User: The target is an OmpA family protein from Alcaligenaceae, and the binder is a 73-residue minibinder.

Target sequence: MLKDKKRTVSLLAALMTTLAISGCATMEKPIILDSDVSFAFGSADLTPEGRSRITQLVPSLIARGETRLDIIGHTDRIGDAKANMRLSERRADSVRQQIVAGGFDPDRVRARGAGASHPLVYCEQQNQRALIECLAPNRRVEINVTDIRW

Starting binder: MKFEEFMKSLDEDEQDQFHYYDGYMKLLAEDNNKALAELMEEYFNQNEKAKEYFKENKPEIFKYYEDYLKKKQ

The predicted pose of the binder on its target:
Amino acid sequence: MLKDKKRTVSLLAALMTTLAISGCATMEKPIILDSDVSFAFGSADLTPEGRSRITQLVPSLIARGETRLDIIGHTDRIGDAKANMRLSERRADSVRQQIVAGGFDPDRVRARGAGASHPLVYCEQQNQRALIECLAPNRRVEINVTDIRW
Amino acid sequence: MKFEEFMKSLDEDEQDQFHYYDGYMKLLAEDNNKALAELMEEYFNQNEKAKEYFKENKPEIFKYYEDYLKKKQ
Repeated sequence: MLKDKKRTVSLLAALMTTLAISGCATMEKPIILDSDVSFAFGSADLTPEGRSRITQLVPSLIARGETRLDIIGHTDRIGDAKANMRLSERRADSVRQQIVAGGFDPDRVRARGAGASHPLVYCEQQNQRALIECLAPNRRVEINVTDIRW
Repeated sequence: MKFEEFMKSLDEDEQDQFHYYDGYMKLLAEDNNKALAELMEEYFNQNEKAKEYFKENKPEIFKYYEDYLKKKQ
């Protein structure tokens, strides 16, 4: 009885080790697009700088082979939460459209918004211009690259 | 023009732009009327319907924009 439990624990430990290795292999840093540079203010329309940045990225993304792109739009917490969610969704979709226009497989790219739900920084400045400047890292679009070999 | 009618007059991108400008304008109105007026100028140059909406419905805030323009002349 006790040997069977020890054997089961050892098998689970081996499985856990295997799963941990697999999980670690999928964690790549996202490509960050600064929304203040990449989009017109309060808009999902890409600037020339935003379009150029994406156009330059696409060949390297294609060259990686079988990959999936998960594009997530983010805002800061200023203003209406529903509007921020909608803006983040539209910005992510603009990036997706530009990536597909550059030749990336549309079946391997998805876009969504997260609004203000995933901040990179937390800011409490009392001066409102300083607060807006502190929150800048949260105003972004993330391109997550996942290798889906199979 | 009432808020709902104003919003329906905007396309989807213009509605997102309104909410973005409105959020920042409300924040700046607390302590920086010059920055507020500068942001209003940027927005109203792009959207005449928004300019008319603020003139009719937010006259106290719109006054900062008007005073700012006079000072630039």

Where do they meet?

Reply: The target's site includes hydrophobic Phe41, Ile78, Leu87 and Ile132, basic Arg86 and Arg90, acidic Asp45 and Asp76, and polar Gln128. The binder lays its second helix across it, helped by the following loop and third helix. All structures and outcomes here are computed predictions, untested by experiment. Each variant is built from and compared with the baseline, the best design so far.

User: What does changing binder methionine 25 to isoleucine do?

Reply: The variant ranks lower and is dropped. Neither side chain at this second-helix position keeps contact with the target, so the interface offers no explanation.

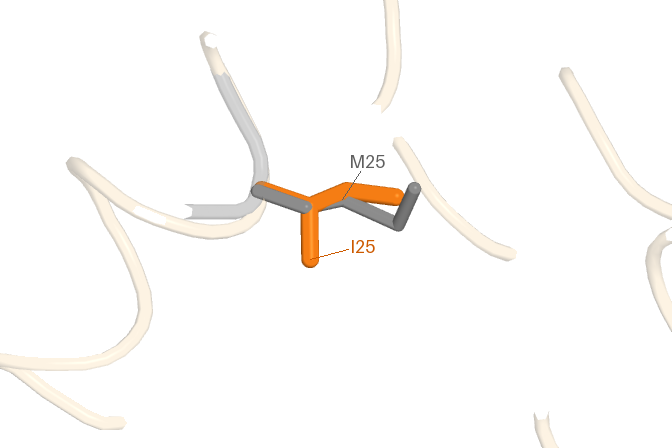
Methionine 25 to isoleucine, with the old side chain gray and the new orange; target residues, blue in close-ups, are too distant to appear here. Only one of the repeated predictions is pictured each time, with dashes for its possible hydrogen bonds; a bond that most other predictions lack is treated as absent in the text.

User: What about aspartate 13 to threonine, glycine 23 to serine and leucine 27 to lysine together?

Reply: Predicted affinity falls, so the baseline stays. Thr13 loses the salt bridge to target Arg90, while Ser23 only grazes the target. Lys27 hydrogen-bonds to target Gln128 but gives up leucine's packing against Leu131 and Ile132. Losing hydrophobic contact may matter, though the changes cannot be judged separately.

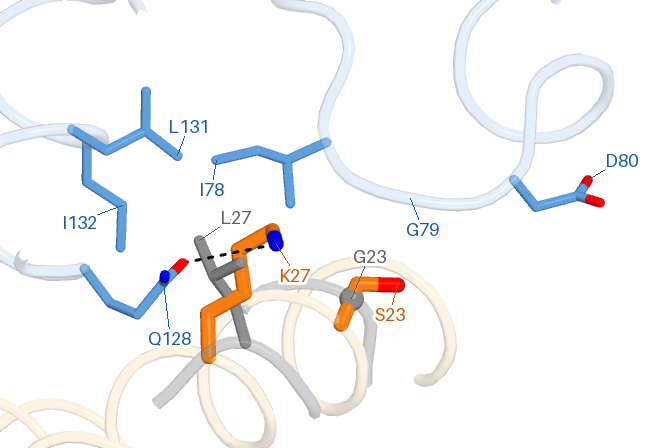
Leucine 27 to lysine and glycine 23 to serine, near target Ile78, Gln128 and Ile132.

User: And glutamate 30 to aspartate?

Reply: This is a poorer predicted binder and is set aside. Glu30, ending the second helix, hydrogen-bonds to target Gln128. Aspartate keeps the charge but loses the bond, probably because it is a carbon shorter.

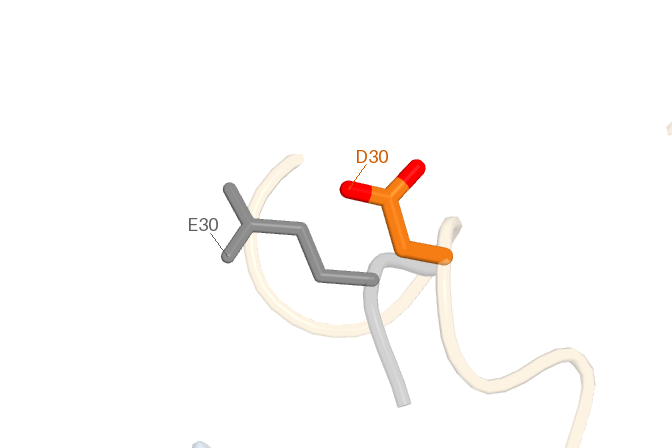
Glutamate 30 to aspartate, with the old binder laid onto the new pose and no target residue close enough to draw.

User: How does glutamine 17 to glutamate fare?

Reply: The modelled interface deteriorates, and glutamine stays. Gln17 rests against target Gly42, whereas Glu17 only brushes Phe41 and Gly42. A negative charge may be unwelcome beside a target loop that also carries Asp45.

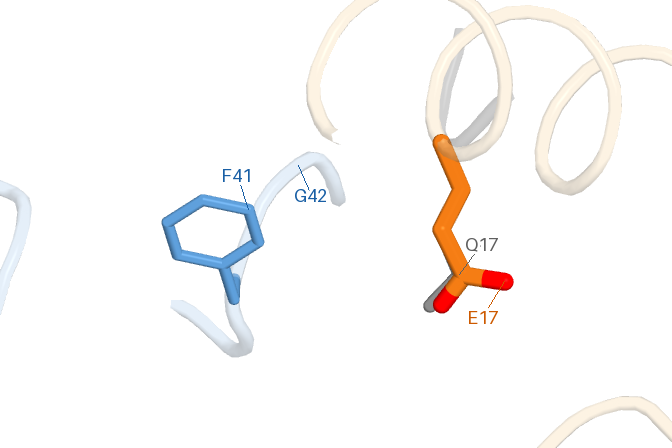
Glutamine 17 to glutamate, beside target Phe41 and Gly42.

User: What about histidine 19 to glutamine?

Reply: It ranks lower and is not kept. Both side chains lie against target Ala83, so the contacts leave the difference unexplained.

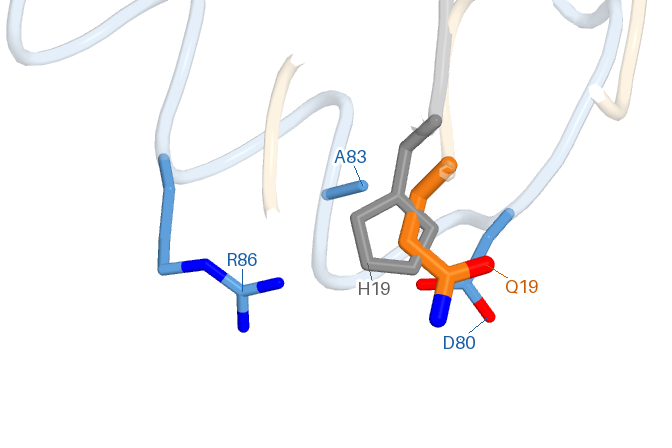
Histidine 19 to glutamine, with target Asp80, Ala83 and Arg86.

User: And leucine 36 to alanine?

Reply: Predicted affinity rises, and this becomes the baseline. Neither residue at this third-helix position has a lasting target contact. The smaller side chain might alter how the binder's helices settle together.

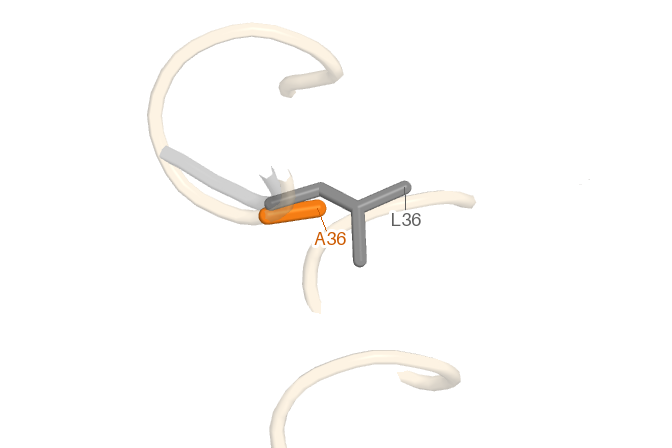
Leucine 36 to alanine, with no target residue close enough to draw.

User: What does glutamate 42 to aspartate do?

Reply: The ranking is about level, so the baseline stands. In the third helix, binder Glu42 only skims target Phe41, and Asp42 makes no steady contact. There seems to be little to lose.

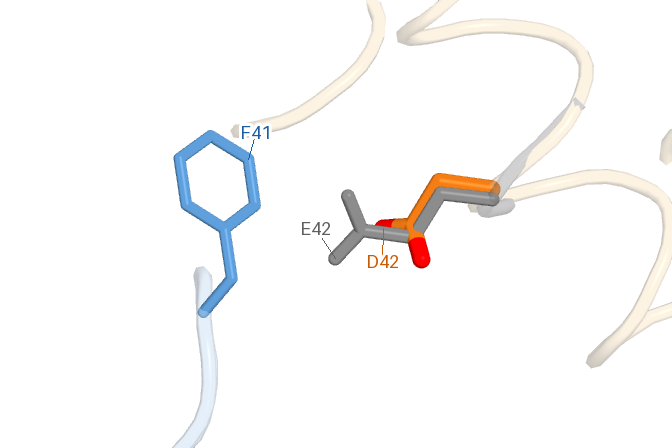
Glutamate 42 to aspartate, near target Phe41.

User: How about tyrosine 21 to valine, tyrosine 24 to phenylalanine and glutamate 30 to tyrosine?

Reply: This variant ranks far lower and is discarded. It cannot be placed reliably on the target, so its contacts are unknown. In the baseline, both tyrosines lie against target Phe41, and Tyr24 and Glu30 hydrogen-bond to target Asp76 and Gln128 respectively. Removing a ring, a hydroxyl and a carboxylate together plausibly undermines these contacts, but no single change can be blamed.

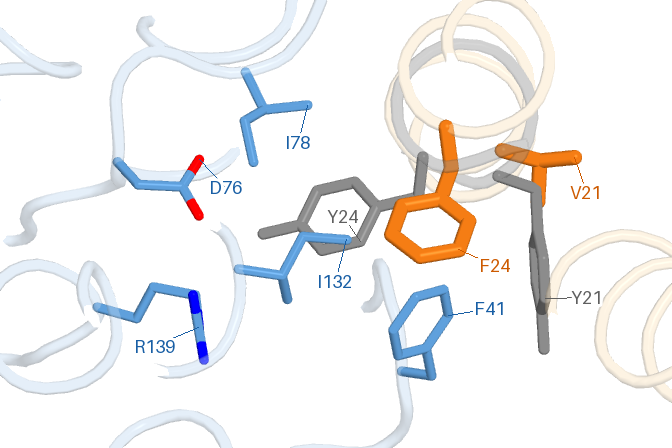
Tyrosine 24 to phenylalanine and tyrosine 21 to valine, laid onto the earlier pose near target Phe41, Asp76 and Ile78.

User: And glutamate 12 to proline?

Reply: Predicted affinity hardly moves, and the change is not adopted. Glu12 packs against target Arg90 and forms a salt bridge with it, while proline only grazes it. That bridge appears dispensable, and proline is often tolerated near the start of a helix, as here.

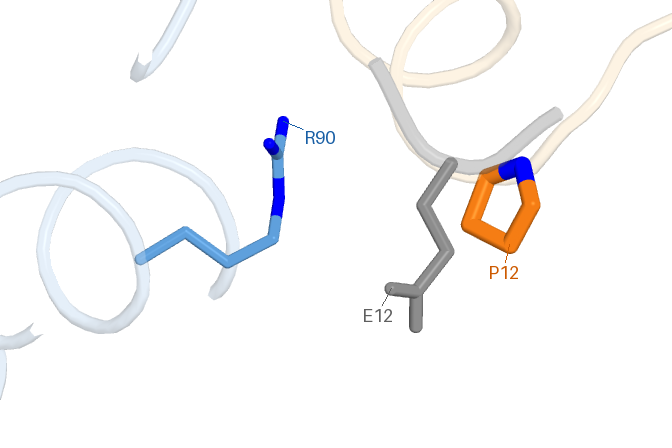
Glutamate 12 to proline, beside target Arg90.

User: What about aspartate 16 to glutamine, glutamine 17 to methionine and leucine 39 to tryptophan?

Reply: The result is a far poorer predicted binder, with no dependable placement, so the baseline stays. There, Asp16 forms a salt bridge with target Arg90, Gln17 hydrogen-bonds to the target backbone at Phe41 and Gly42, and Leu39 meets Phe41. Lost charge or crowding by tryptophan could contribute, but this variant cannot distinguish them.

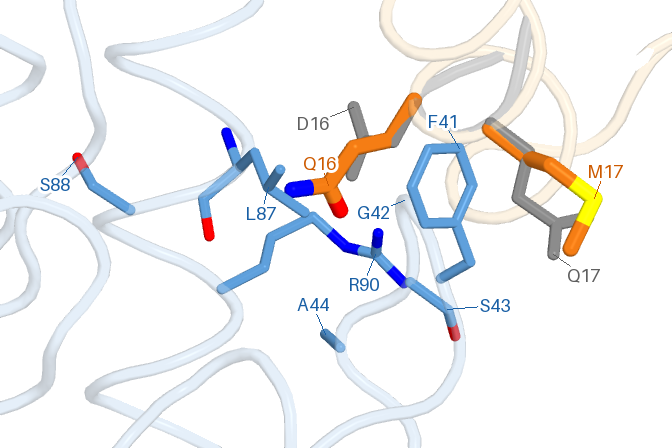
Aspartate 16 to glutamine and glutamine 17 to methionine, laid onto the earlier pose near target Phe41, Gly42, Leu87 and Arg90.

User: How does aspartate 13 to isoleucine fare?

Reply: It ranks about the same, and aspartate stays. Asp13 hydrogen-bonds to target Ser43 and Ala44 and pairs with Arg90, but sits near the target's negative Asp45. Ile13 merely brushes Arg90. Relief from repulsion may offset the lost bonds.

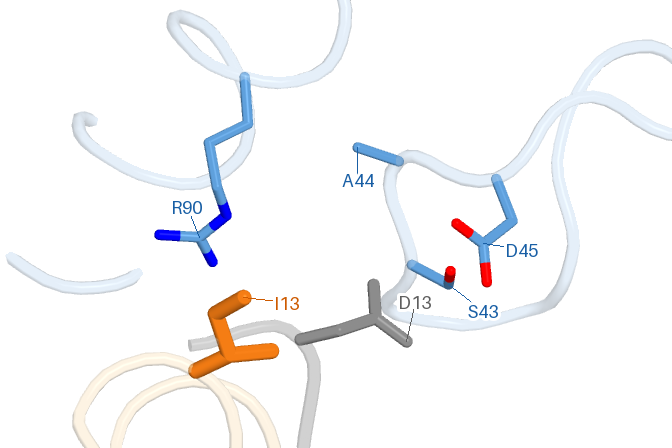
Aspartate 13 to isoleucine, with target Ser43, Ala44, Asp45 and Arg90.

User: And tyrosine 21 to phenylalanine, leucine 28 to phenylalanine and glutamate 42 to aspartate?

Reply: Together they are predicted to diminish binding, and none is kept. Phe21 still meets target Phe41, as Asp42 now does. Phe28 retains leucine's contact with target Gln128 and Ile132 but loses Arg129. Elsewhere, binder Tyr24 leaves Phe41 and Glu30 loses its bond to Gln128, although other contacts form. The bulkier ring at 28 may shift the helix, but its effect is not isolated.

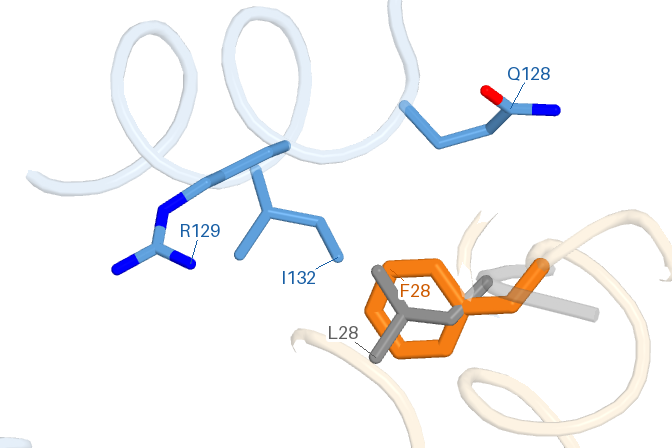
Leucine 28 to phenylalanine, with target Gln128, Arg129 and Ile132.

User: What does methionine 25 to isoleucine do on the current baseline?

Reply: This time it ranks higher and is carried forward. Position 25 still has no steady target contact. The only sequence difference from the earlier attempt is binder Ala36, so the two positions may be coupled through internal packing, though variation between predictions could also contribute.

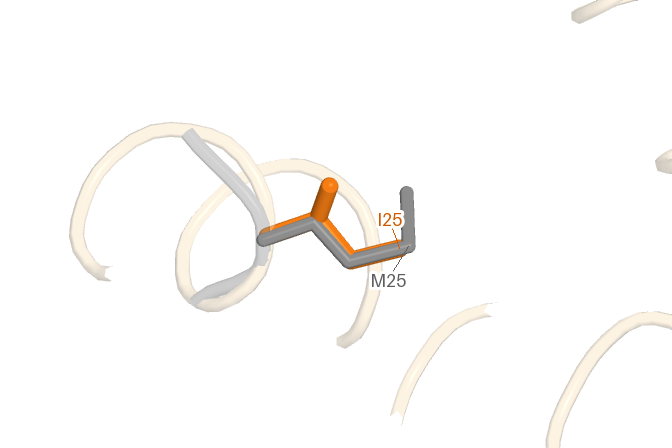
Methionine 25 to isoleucine, with no target residue near enough to show.

User: And lysine 34 to glutamate?

Reply: Predicted binding is essentially unchanged, so lysine stays. Neither residue at this third-helix position engages the target, which may be why reversing the charge matters little.

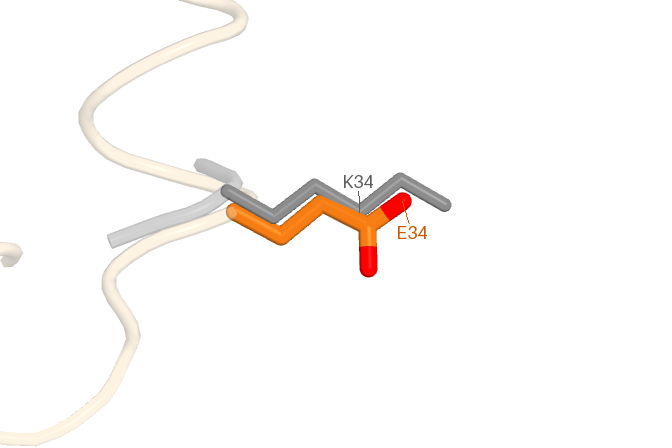
Lysine 34 to glutamate, with no target residue within drawing range.

User: What about glutamine 17 to lysine?

Reply: The modelled interface improves, giving a new baseline. In the preceding baseline's model, Gln17 only skims target Phe41 and Gly42. Lys17 settles against Gly42, and their backbones hydrogen-bond. That bond does not require lysine, but a positive charge may suit the loop bearing target Asp45, consistent with glutamate ranking lower here.

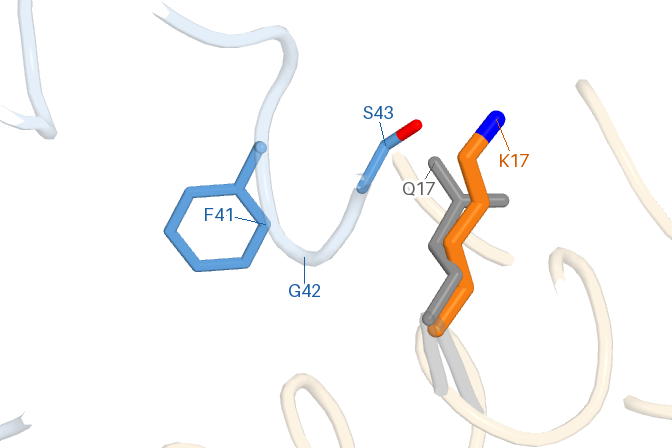
Glutamine 17 to lysine, beside target Phe41, Gly42 and Ser43.

User: How does aspartate 16 to asparagine fare?

Reply: Predicted affinity falls sharply, and aspartate is retained. Asn16 still touches target Leu87, but the salt bridges to Arg86 and Arg90 disappear, and binder Asp13 loses its bond to target Ser43. Because asparagine is nearly the same size, the missing negative charge is the likely cause.

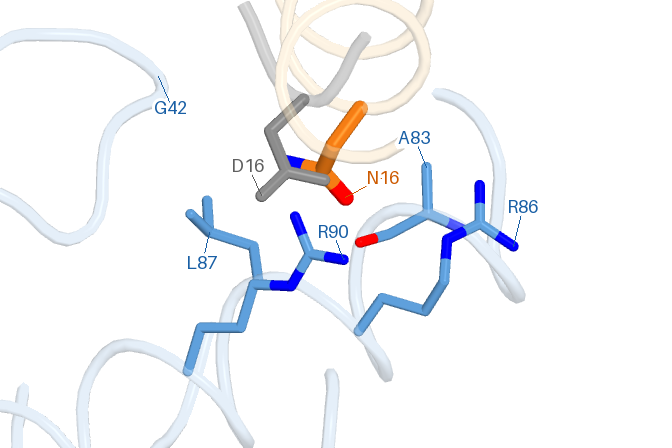
Aspartate 16 to asparagine, with target Arg86, Leu87 and Arg90.

User: And glutamine 15 to glutamate, tyrosine 24 to arginine and leucine 28 to isoleucine?

Reply: The combination is predicted to boost binding and becomes the baseline. Glu15 turns a glancing contact with target Arg86 into packing and a salt bridge. Arg24 keeps tyrosine's packing against target Phe41 and Ile78 and replaces the hydrogen bond to Asp76 with a salt bridge, though it loses Ile132 and sits near the positive Arg139. Ile28 stays on target Ile132 and trades Gln128 for Arg129. Better charge pairing is a plausible reason, but the credit belongs to the group.

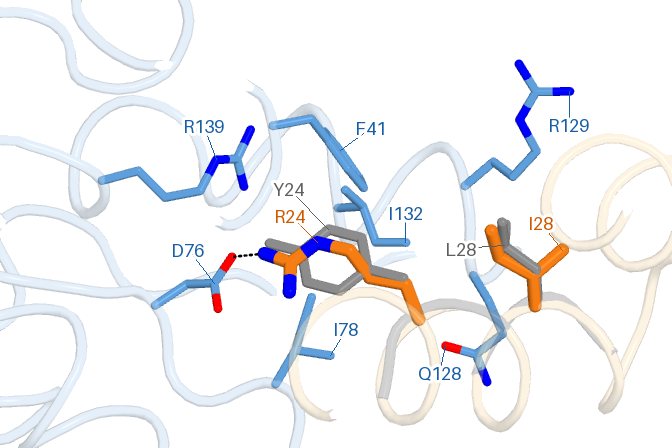
Tyrosine 24 to arginine and leucine 28 to isoleucine, with target Phe41, Asp76, Ile78, Arg129, Ile132 and Arg139.

User: Which design is best overall?

Reply: That latest baseline, which ranks far higher than the start and has a confidently modelled interface. It carries glutamine 15 to glutamate, glutamine 17 to lysine, tyrosine 24 to arginine, methionine 25 to isoleucine, leucine 28 to isoleucine and leucine 36 to alanine.

Final binder: MKFEEFMKSLDEDEEDKFHYYDGRIKLIAEDNNKAAAELMEEYFNQNEKAKEYFKENKPEIFKYYEDYLKKKQ

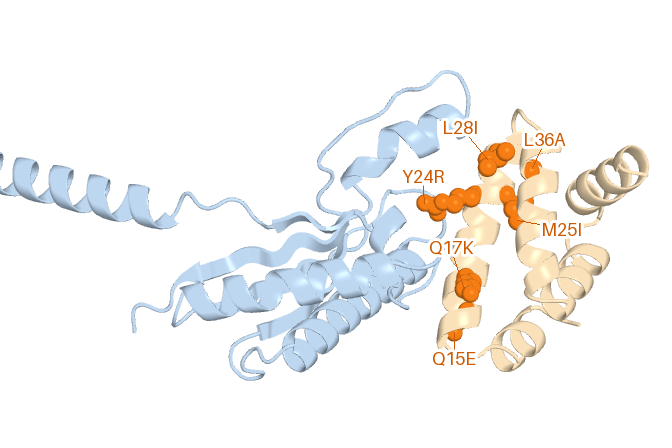
The final complex, with the target pale blue, the binder pale orange and side chains that differ from the start as orange spheres.

User: What does this target want from a binder?

Reply: The predictions favor a helix with acidic side chains facing target Arg86 and Arg90. Binder Asp16 has the clearest support, and Glu15 joins it in the best design, while positions 12 and 13 each tolerate an uncharged replacement. Lysine is favored at 17, beside target Gly42.

Further along, the favored design covers target Phe41 with aromatic Tyr20 and Tyr21 and aliphatic Leu39, and target Ile132 with Leu27 and Ile28. Position 24 suits a side chain that both packs and offers a polar group to target Asp76, as tyrosine and arginine do. Binder Glu30 and Asp31 hydrogen-bond to target Gln128, and histidine is preferred to glutamine at 19. Away from the interface, Ala36 is favored, with Ile25 helping only alongside it.

The predictions argue against neutralizing position 16, putting glutamate at 17 or shortening Glu30. Valine at 21, phenylalanine at 24 or 28, lysine at 27 and tryptophan at 39 also warrant caution, though each appears only among other changes.